The target, a phage protein from Bacillaceae, had the sequence: MNEIFTDYGIAIHEKDGRYFYTTDSGWFVSRDVTFEITKAEAEKAQLNAQEAYIILMKYERLGKYKF

The starting binder, an antibody Fv, had the sequence: VH: QVQLLQSGAELVRPGSSVKISCKASGYTFTDYIMHWVKQRPGQGLEWIGQIIPENGETHYNGNFRDKATLTADKSSSTAYMHLSSLTSEDSAVYFCARQSQLMSLFLYWGQGTLVTVSA VL: DIQMTQSPASLSVSVGETVTITCRASENINNQLIWYQQKQGKSPQLLVYAASILYDGVPSRFSGSGSGTQYSLKINSLQSEDFGSYYCQHPSKGTTTFGAGTKLEIK

Folding the sequences together gives this model.
């Protein structure tokens, strides 16, 4: 994976035209949680913290991730 | 729709115990941590502890370690809090709250359960 | 444990005024600060997370700011529905800490 962005506590990675968002889950142990996002979302997340956290909240509402 | 429905108000005597429930619906119960929060009349919010419903693992605020016991029943999607050796200081509203998966937010709260400890 | 010092404890204000509520952490919490609103007899509702990000549906008259150990919630042009209590929260690993709260009362 190629890290293309890191700021405000998140990172964006790219591999073979696919984009991945990494954040600290804030659980008992610090764990990075990584999930796939769209190219458009990857571009928006790099604009500022507000856009990055709006995207994070979108994926939170999808409820796909387990502890 | 995510809902957390708590059991009804309790009027109990000093030295007794009480068990209050938080029934979850609208989501997969075992995918999220459940927290409990105390609020005494006219006072602020105090975190009691959390439970991981999938495996029953708990973590407590040290002030509550000898007061509260958290459990979860996966088959009924219900979290429980048992309060022991009740005193007037335990008279409060108790909330359950669900932690978000990707952030440490309490997005969903139960309606609260009033516990009144009275002689 | 990280201590959260919230001020003021209470405030009497009129509709249309601007209010600022502050929360000070005992150490740097790196913008890991959450604001909740609680109306009387209700459970808390999320307003702001990550110090400055408004939750969906929260009116733009609310704003969060700060960094390090000092954080603020500002309410511009207060509305009648804004009265109630406000709490800051810092989630630590393995625990969480609330501020003591600020009660916002109509004057």

The site combined a target loop bearing Trp27 and Phe28, a helical face running from Gln50 to Arg61, strand residues Val33 and Phe35, and the tail ending at Phe67. Binder residues are marked HC (heavy chain) or LC (light chain) and numbered sequentially along each chain; unmarked residues belong to the target. Initially, CDR-H3 lay against the helix, strands and tail, CDR-L2 met the helix, and CDR-H1 and CDR-H2 reached the aromatic loop. All structures and binding outcomes were predicted from modeled complexes, not measured. Each mutant was compared with the parent sequence, the best design up to that point.

LC Y49K reduced predicted binding. The framework tyrosine had rested against target Tyr53 and Met57 and hydrogen-bonded to the Tyr53 backbone. Lysine kept only the packing with Tyr53, and neighboring CDR-L2 contacts with the helix were lost. Despite gains at the target loop, a flexible cation appeared to be a poor substitute for a ring on this largely nonpolar patch.

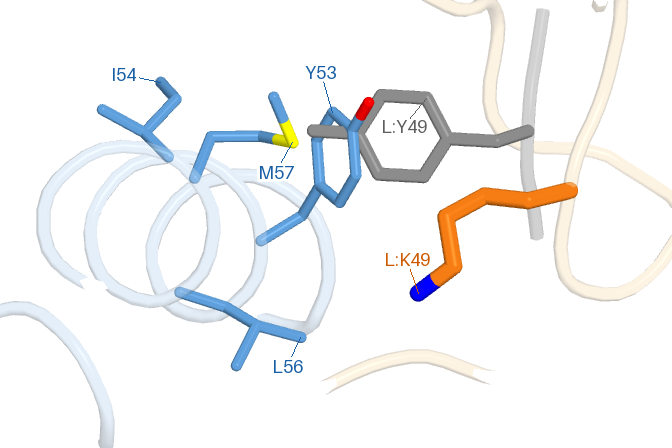
LC Y49K with target Tyr53, Ile54, Leu56 and Met57, showing the old side chain in gray, the new one in orange and target residues in blue. Dashes in these pictures mark polar contacts in a single prediction; the discussion ignores those that don't recur across predictions.

HC H59F left predicted binding unchanged. In CDR-H2, phenylalanine preserved the histidine's contact with target Phe28 and extended to Val29. The added nonpolar contact brought no evident benefit, and the mutation was not kept.

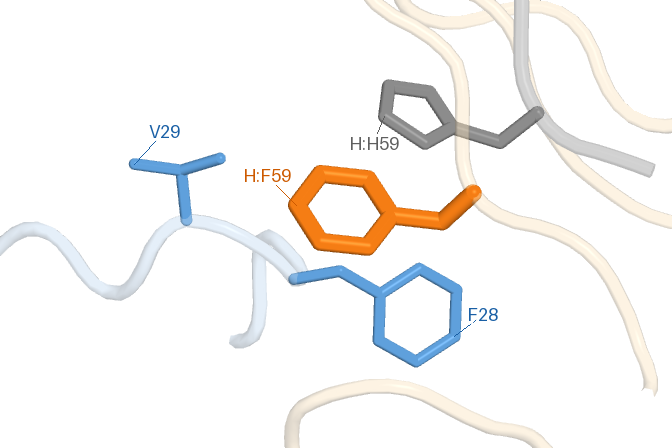
HC H59F beside target Phe28 and Val29.

With LC G94Q, computed binding stayed level. Glutamine in CDR-L3 lay against target Phe28, which glycine had only grazed. Contacts around target Trp27 were rearranged and HC Ser104 lost its hydrogen bond to the Gly26 backbone, so gains and losses may have canceled. Glycine was retained.

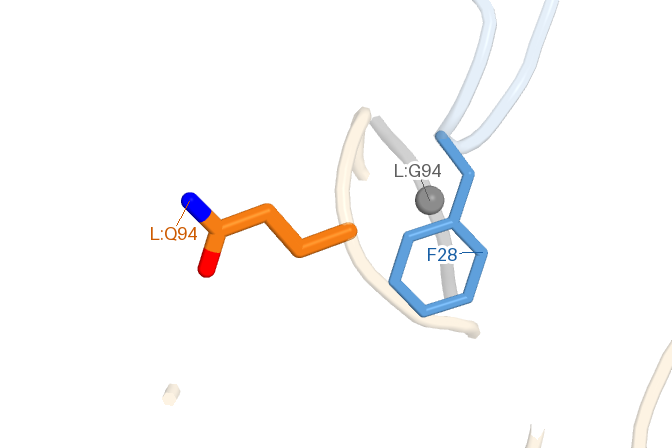
LC G94Q near target Phe28, with the old binder superimposed on the new pose.

The HC H59M mutant was about as likely to bind as the parent sequence, by the model, and was set aside. Methionine scarcely reached target Phe28. Together with the phenylalanine result, this suggested that packing from this position mattered little.

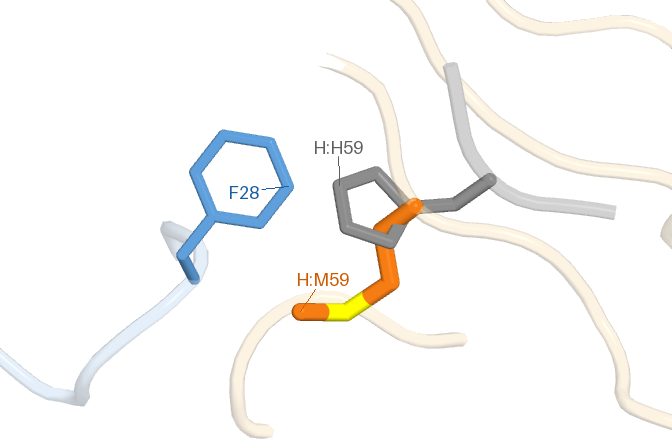
HC H59M next to target Phe28.

HC I33P made no appreciable difference to predicted binding. Proline in CDR-H1 met target Trp27, as isoleucine had. HC Leu105 gained contact with Met57, while packing against Tyr65 and Lys66 in the target's tail was lost. The starting design remained the parent sequence.

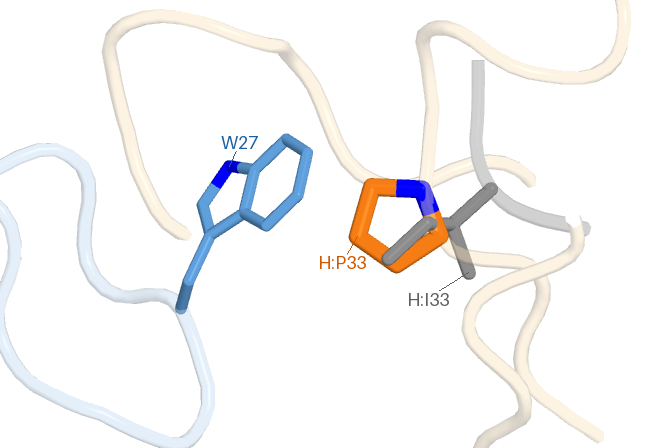
HC I33P with target Trp27.

Combining LC Y49K with LC G94F sent computed binding sharply down. The binder could not be placed reliably, so no new contacts could be read. The loss exceeded that of LC Y49K alone, suggesting that the bulky phenylalanine added a penalty, either by itself or together with the lysine.

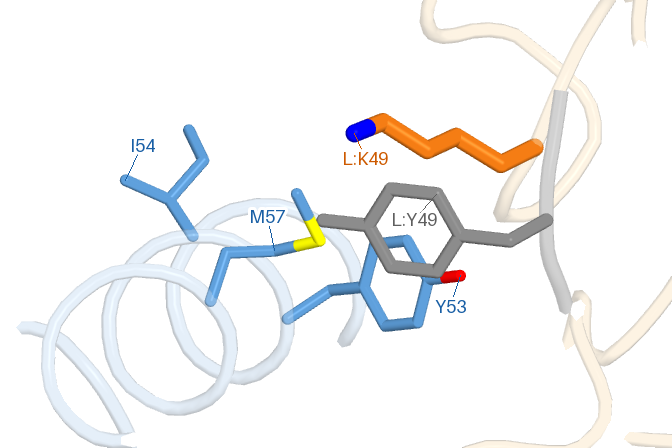
LC Y49K in the double mutant, with target Tyr53, Ile54 and Met57.

The double mutant HC S104K with LC I53V was predicted to bind more tightly and became the parent sequence. In CDR-H3, lysine kept the serine's hydrogen bond to the target Gly26 backbone, lay along Gly26 and Trp27, and formed a salt bridge with Asp24. In CDR-L2, valine still touched target Gln50 but exchanged Tyr53 for Ile54. Elsewhere, HC Ile33 moved from Trp27 to Phe67, HC His35 met Trp27, and HC Asp31 made a backbone hydrogen bond with Phe67. Lysine's long aliphatic stem and charged tip plausibly suited an aromatic loop beside an acid, but neither mutation was tested alone.

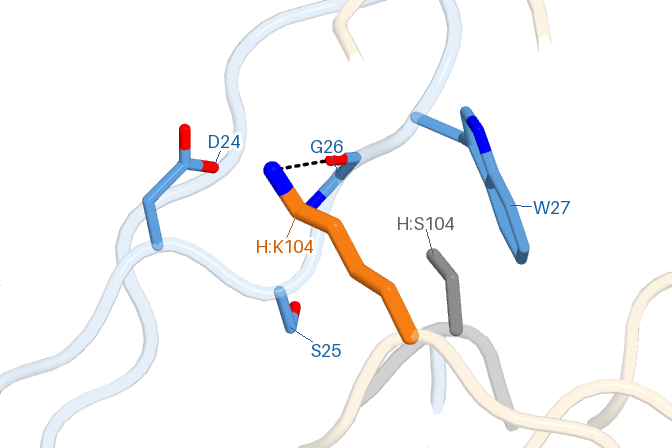
HC S104K with target Asp24, Ser25, Gly26 and Trp27.

HC S100R was predicted to destabilize the complex severely. The small CDR-H3 serine had sat against target Glu60, and with arginine no dependable binding geometry emerged. Although its charge complemented the glutamate, arginine may have been too large for the space.

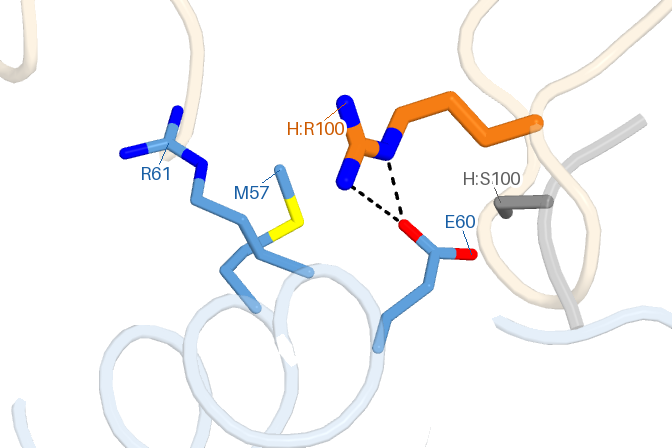
HC S100R near target Met57, Glu60 and Arg61.

HC I33P, now made in the sequence carrying HC S104K and LC I53V, improved predicted binding and was carried forward. Both isoleucine and proline contacted target Phe67, so the contacts did not explain the gain. The same mutation had been neutral when this position faced Trp27; proline may have stiffened CDR-H1 in a shape that suited its new partner.

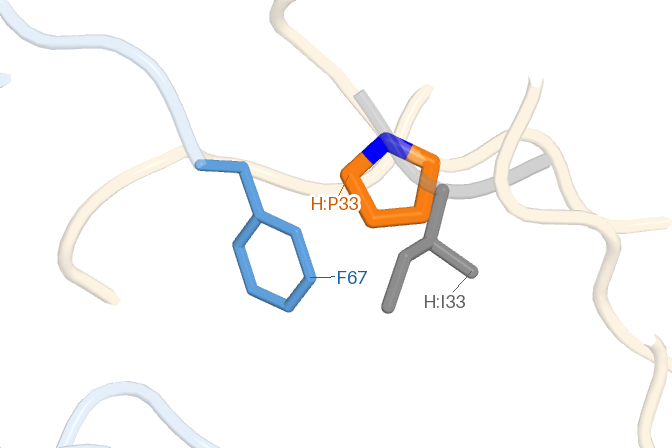
HC I33P beside target Phe67.

Computed binding went up with LC S92Y, which joined the parent sequence. Like serine, the CDR-L3 tyrosine only brushed target Trp27. The contact gained was elsewhere, a hydrogen bond from HC Gln101 to the backbone of target Lys64. The effect was therefore probably indirect, though its mechanism was unclear.

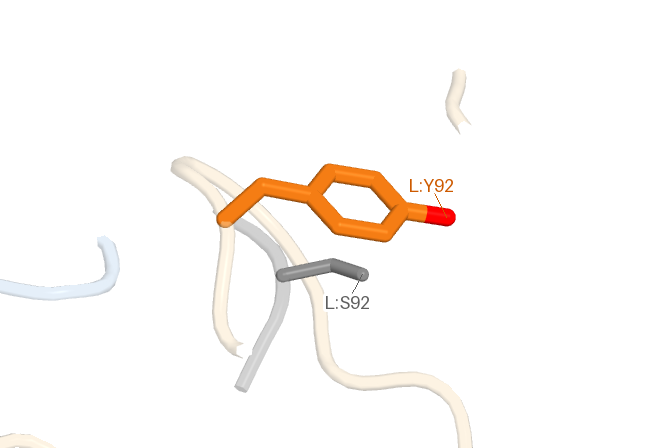
LC S92Y, with no target residue near enough to be drawn.

HC L102G greatly reduced predicted binding. This CDR-H3 leucine had occupied a largely hydrophobic pocket formed by target Val33, Phe35, Leu56, Tyr59, Glu60 and Tyr65. Glycine kept only the backbone hydrogen bond to Glu60, and neighboring HC Gln101 lost contacts with Arg31, Gly63 and Lys64. A new salt bridge between HC Arg98 and Glu60 apparently could not make up for the emptied pocket.

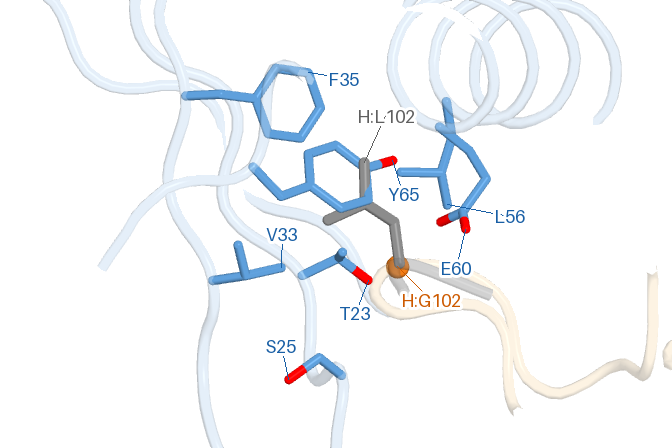
HC L102G among target residues including Val33, Phe35, Leu56, Glu60 and Tyr65.

The HC L105R mutant was predicted to bind far more weakly. The CDR-H3 leucine had made only glancing contact with target Trp27, whereas arginine formed a salt bridge with Glu60. The binder shifted, gaining hydrogen bonds to the target loop while CDR-H1 lost its hold on Lys66 and Phe67. The ion pair seemed to come at the expense of the overall fit.

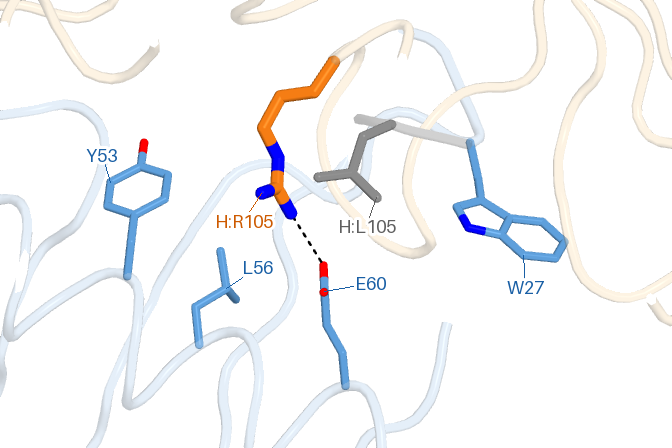
HC L105R with target Trp27, Tyr53, Leu56 and Glu60.

Predicted binding was unaffected by LC T95S, and threonine was kept. Both residues hydrogen-bonded to target Trp27 through the CDR-L3 backbone, which would explain why the threonine methyl group was dispensable.

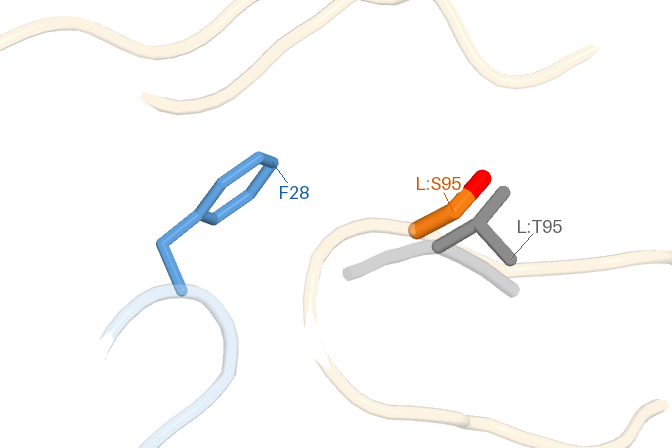
LC T95S near target Phe28.

HC Y32W together with LC Y55G made the Fv much less likely to bind, by the model. In CDR-H1, tryptophan settled against target Gly63, where tyrosine had lightly touched Glu60, Gly63 and Phe67. In CDR-L2, glycine removed the ring that had covered target Met57. HC Gln101 also moved toward the end of the target's tail, and LC Thr95 lost its bond to Trp27. Either uncovering Met57 or crowding the tail could have been responsible, as the mutations were not separated.

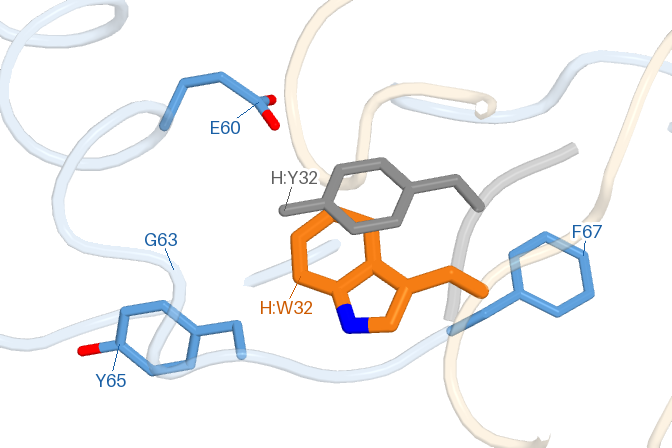
HC Y32W with target Glu60, Gly63, Tyr65 and Phe67.

With LC Q89G, computed binding fell steeply. The glutamine, at the base of CDR-L3, had hardly contacted target Trp27, and glycine made no consistent contact. However, HC His35 parted from Trp27, HC Trp47 parted from Phe28, and HC Asp31 lost its backbone bond with Phe67. The glutamine may have supported the junction between the chains where the target's aromatic loop rested.

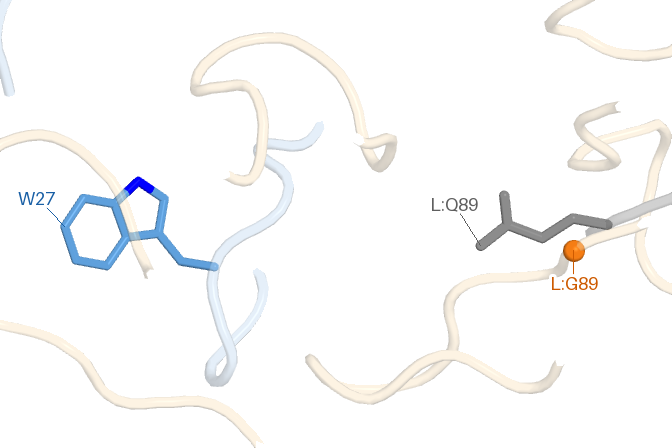
LC Q89G beside target Trp27.

HC L102Y was predicted to destabilize the complex strongly. Tyrosine touched the same pocket residues as leucine and kept the backbone bond to target Glu60. Yet HC Gln101 lost its contacts with Arg31, Gly63 and Lys64, just as in the glycine mutant. The pocket appeared to need a nonpolar side chain of about leucine's size to hold the adjacent glutamine in place.

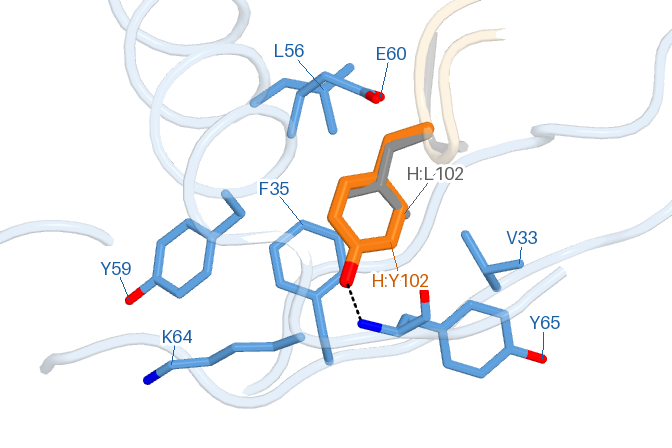
HC L102Y among target Val33, Phe35, Leu56, Tyr59, Glu60, Lys64 and Tyr65.

HC D31W left computed binding about the same and was not adopted. Tryptophan in CDR-H1 preserved the contact with target Lys66 and the backbone hydrogen bond with Phe67, and also reached Lys64. Tolerance of so different a side chain suggested that this position acted mainly through its backbone.

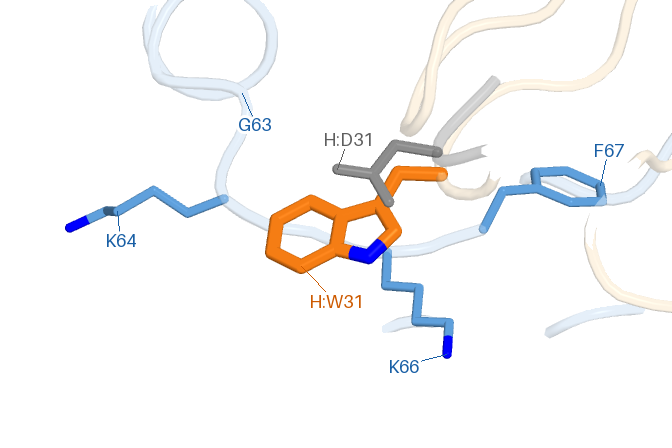
HC D31W with target Gly63, Lys64, Lys66 and Phe67.

HC S100R, repeated with HC I33P and LC S92Y in place, again reduced predicted binding drastically. Serine had still lain against target Glu60, and the arginine mutant could not be positioned with confidence. The repeated result was consistent with a shortage of room at this position.

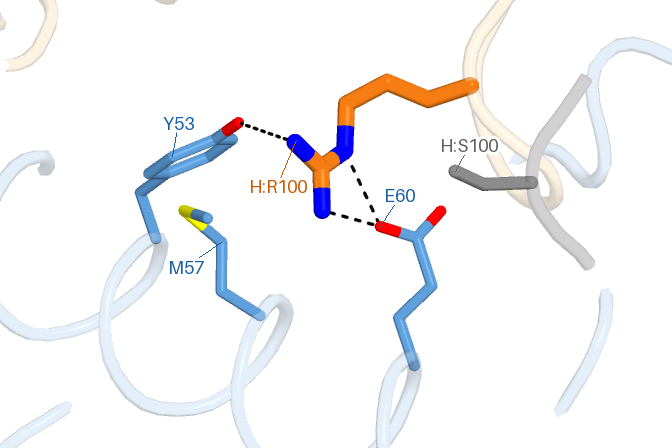
HC S100R near target Tyr53, Met57 and Glu60.

The best design overall carried HC I33P, HC S104K, LC I53V and LC S92Y, and was predicted, with a confidently modeled interface, to bind far more tightly than the starting Fv. Its sequence was: VH: QVQLLQSGAELVRPGSSVKISCKASGYTFTDYPMHWVKQRPGQGLEWIGQIIPENGETHYNGNFRDKATLTADKSSSTAYMHLSSLTSEDSAVYFCARQSQLMKLFLYWGQGTLVTVSA VL: DIQMTQSPASLSVSVGETVTITCRASENINNQLIWYQQKQGKSPQLLVYAASVLYDGVPSRFSGSGSGTQYSLKINSLQSEDFGSYYCQHPYKGTTTFGAGTKLEIK

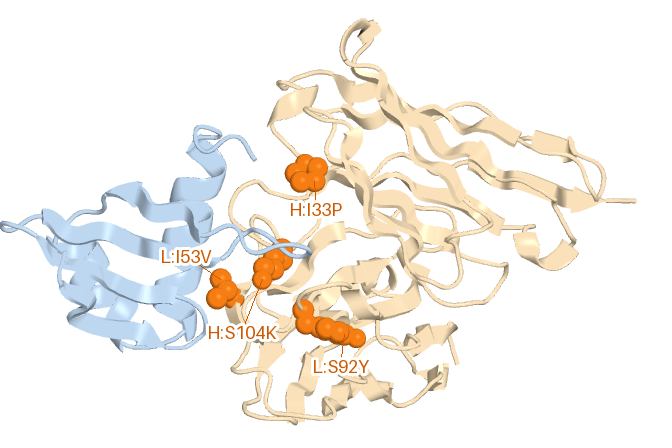
The whole final complex, with the target in pale blue, the binder in pale orange and side chains that differ from the start as orange spheres.

Taken together, the predictions favored an interface centered on CDR-H3. Its core was a small residue at HC 100 beside target Glu60, HC Gln101 hydrogen-bonding to the backbone of the target's tail, leucine at HC 102 in the hydrophobic pocket, and HC Met103 against the helix, although the glutamine and methionine were never varied. On the helix, the models favored tyrosine at LC 49 over target Tyr53 and Met57, and possibly also at LC 55 beside Met57, while LC Asp56 paired with Arg61. Target Trp27 and Phe28 were held between the two chains, apparently with support from LC Gln89.

Lysine at HC 104 and valine at LC 53 were favored as a pair. In the final model the lysine lay against target Ser25 and Trp27 without its earlier salt bridge, so the benefit could not be assigned to charge alone. In that background, proline was preferred at HC 33, facing target Phe67, and then tyrosine at LC 92. The single substitutions tried at HC 31, HC 59, LC 94 and LC 95 made little difference. The predictions argued against arginine at HC 100 or HC 105 despite the nearby glutamate, against emptying or overfilling the pocket at HC 102, and against lysine at LC 49 or glycine at LC 89.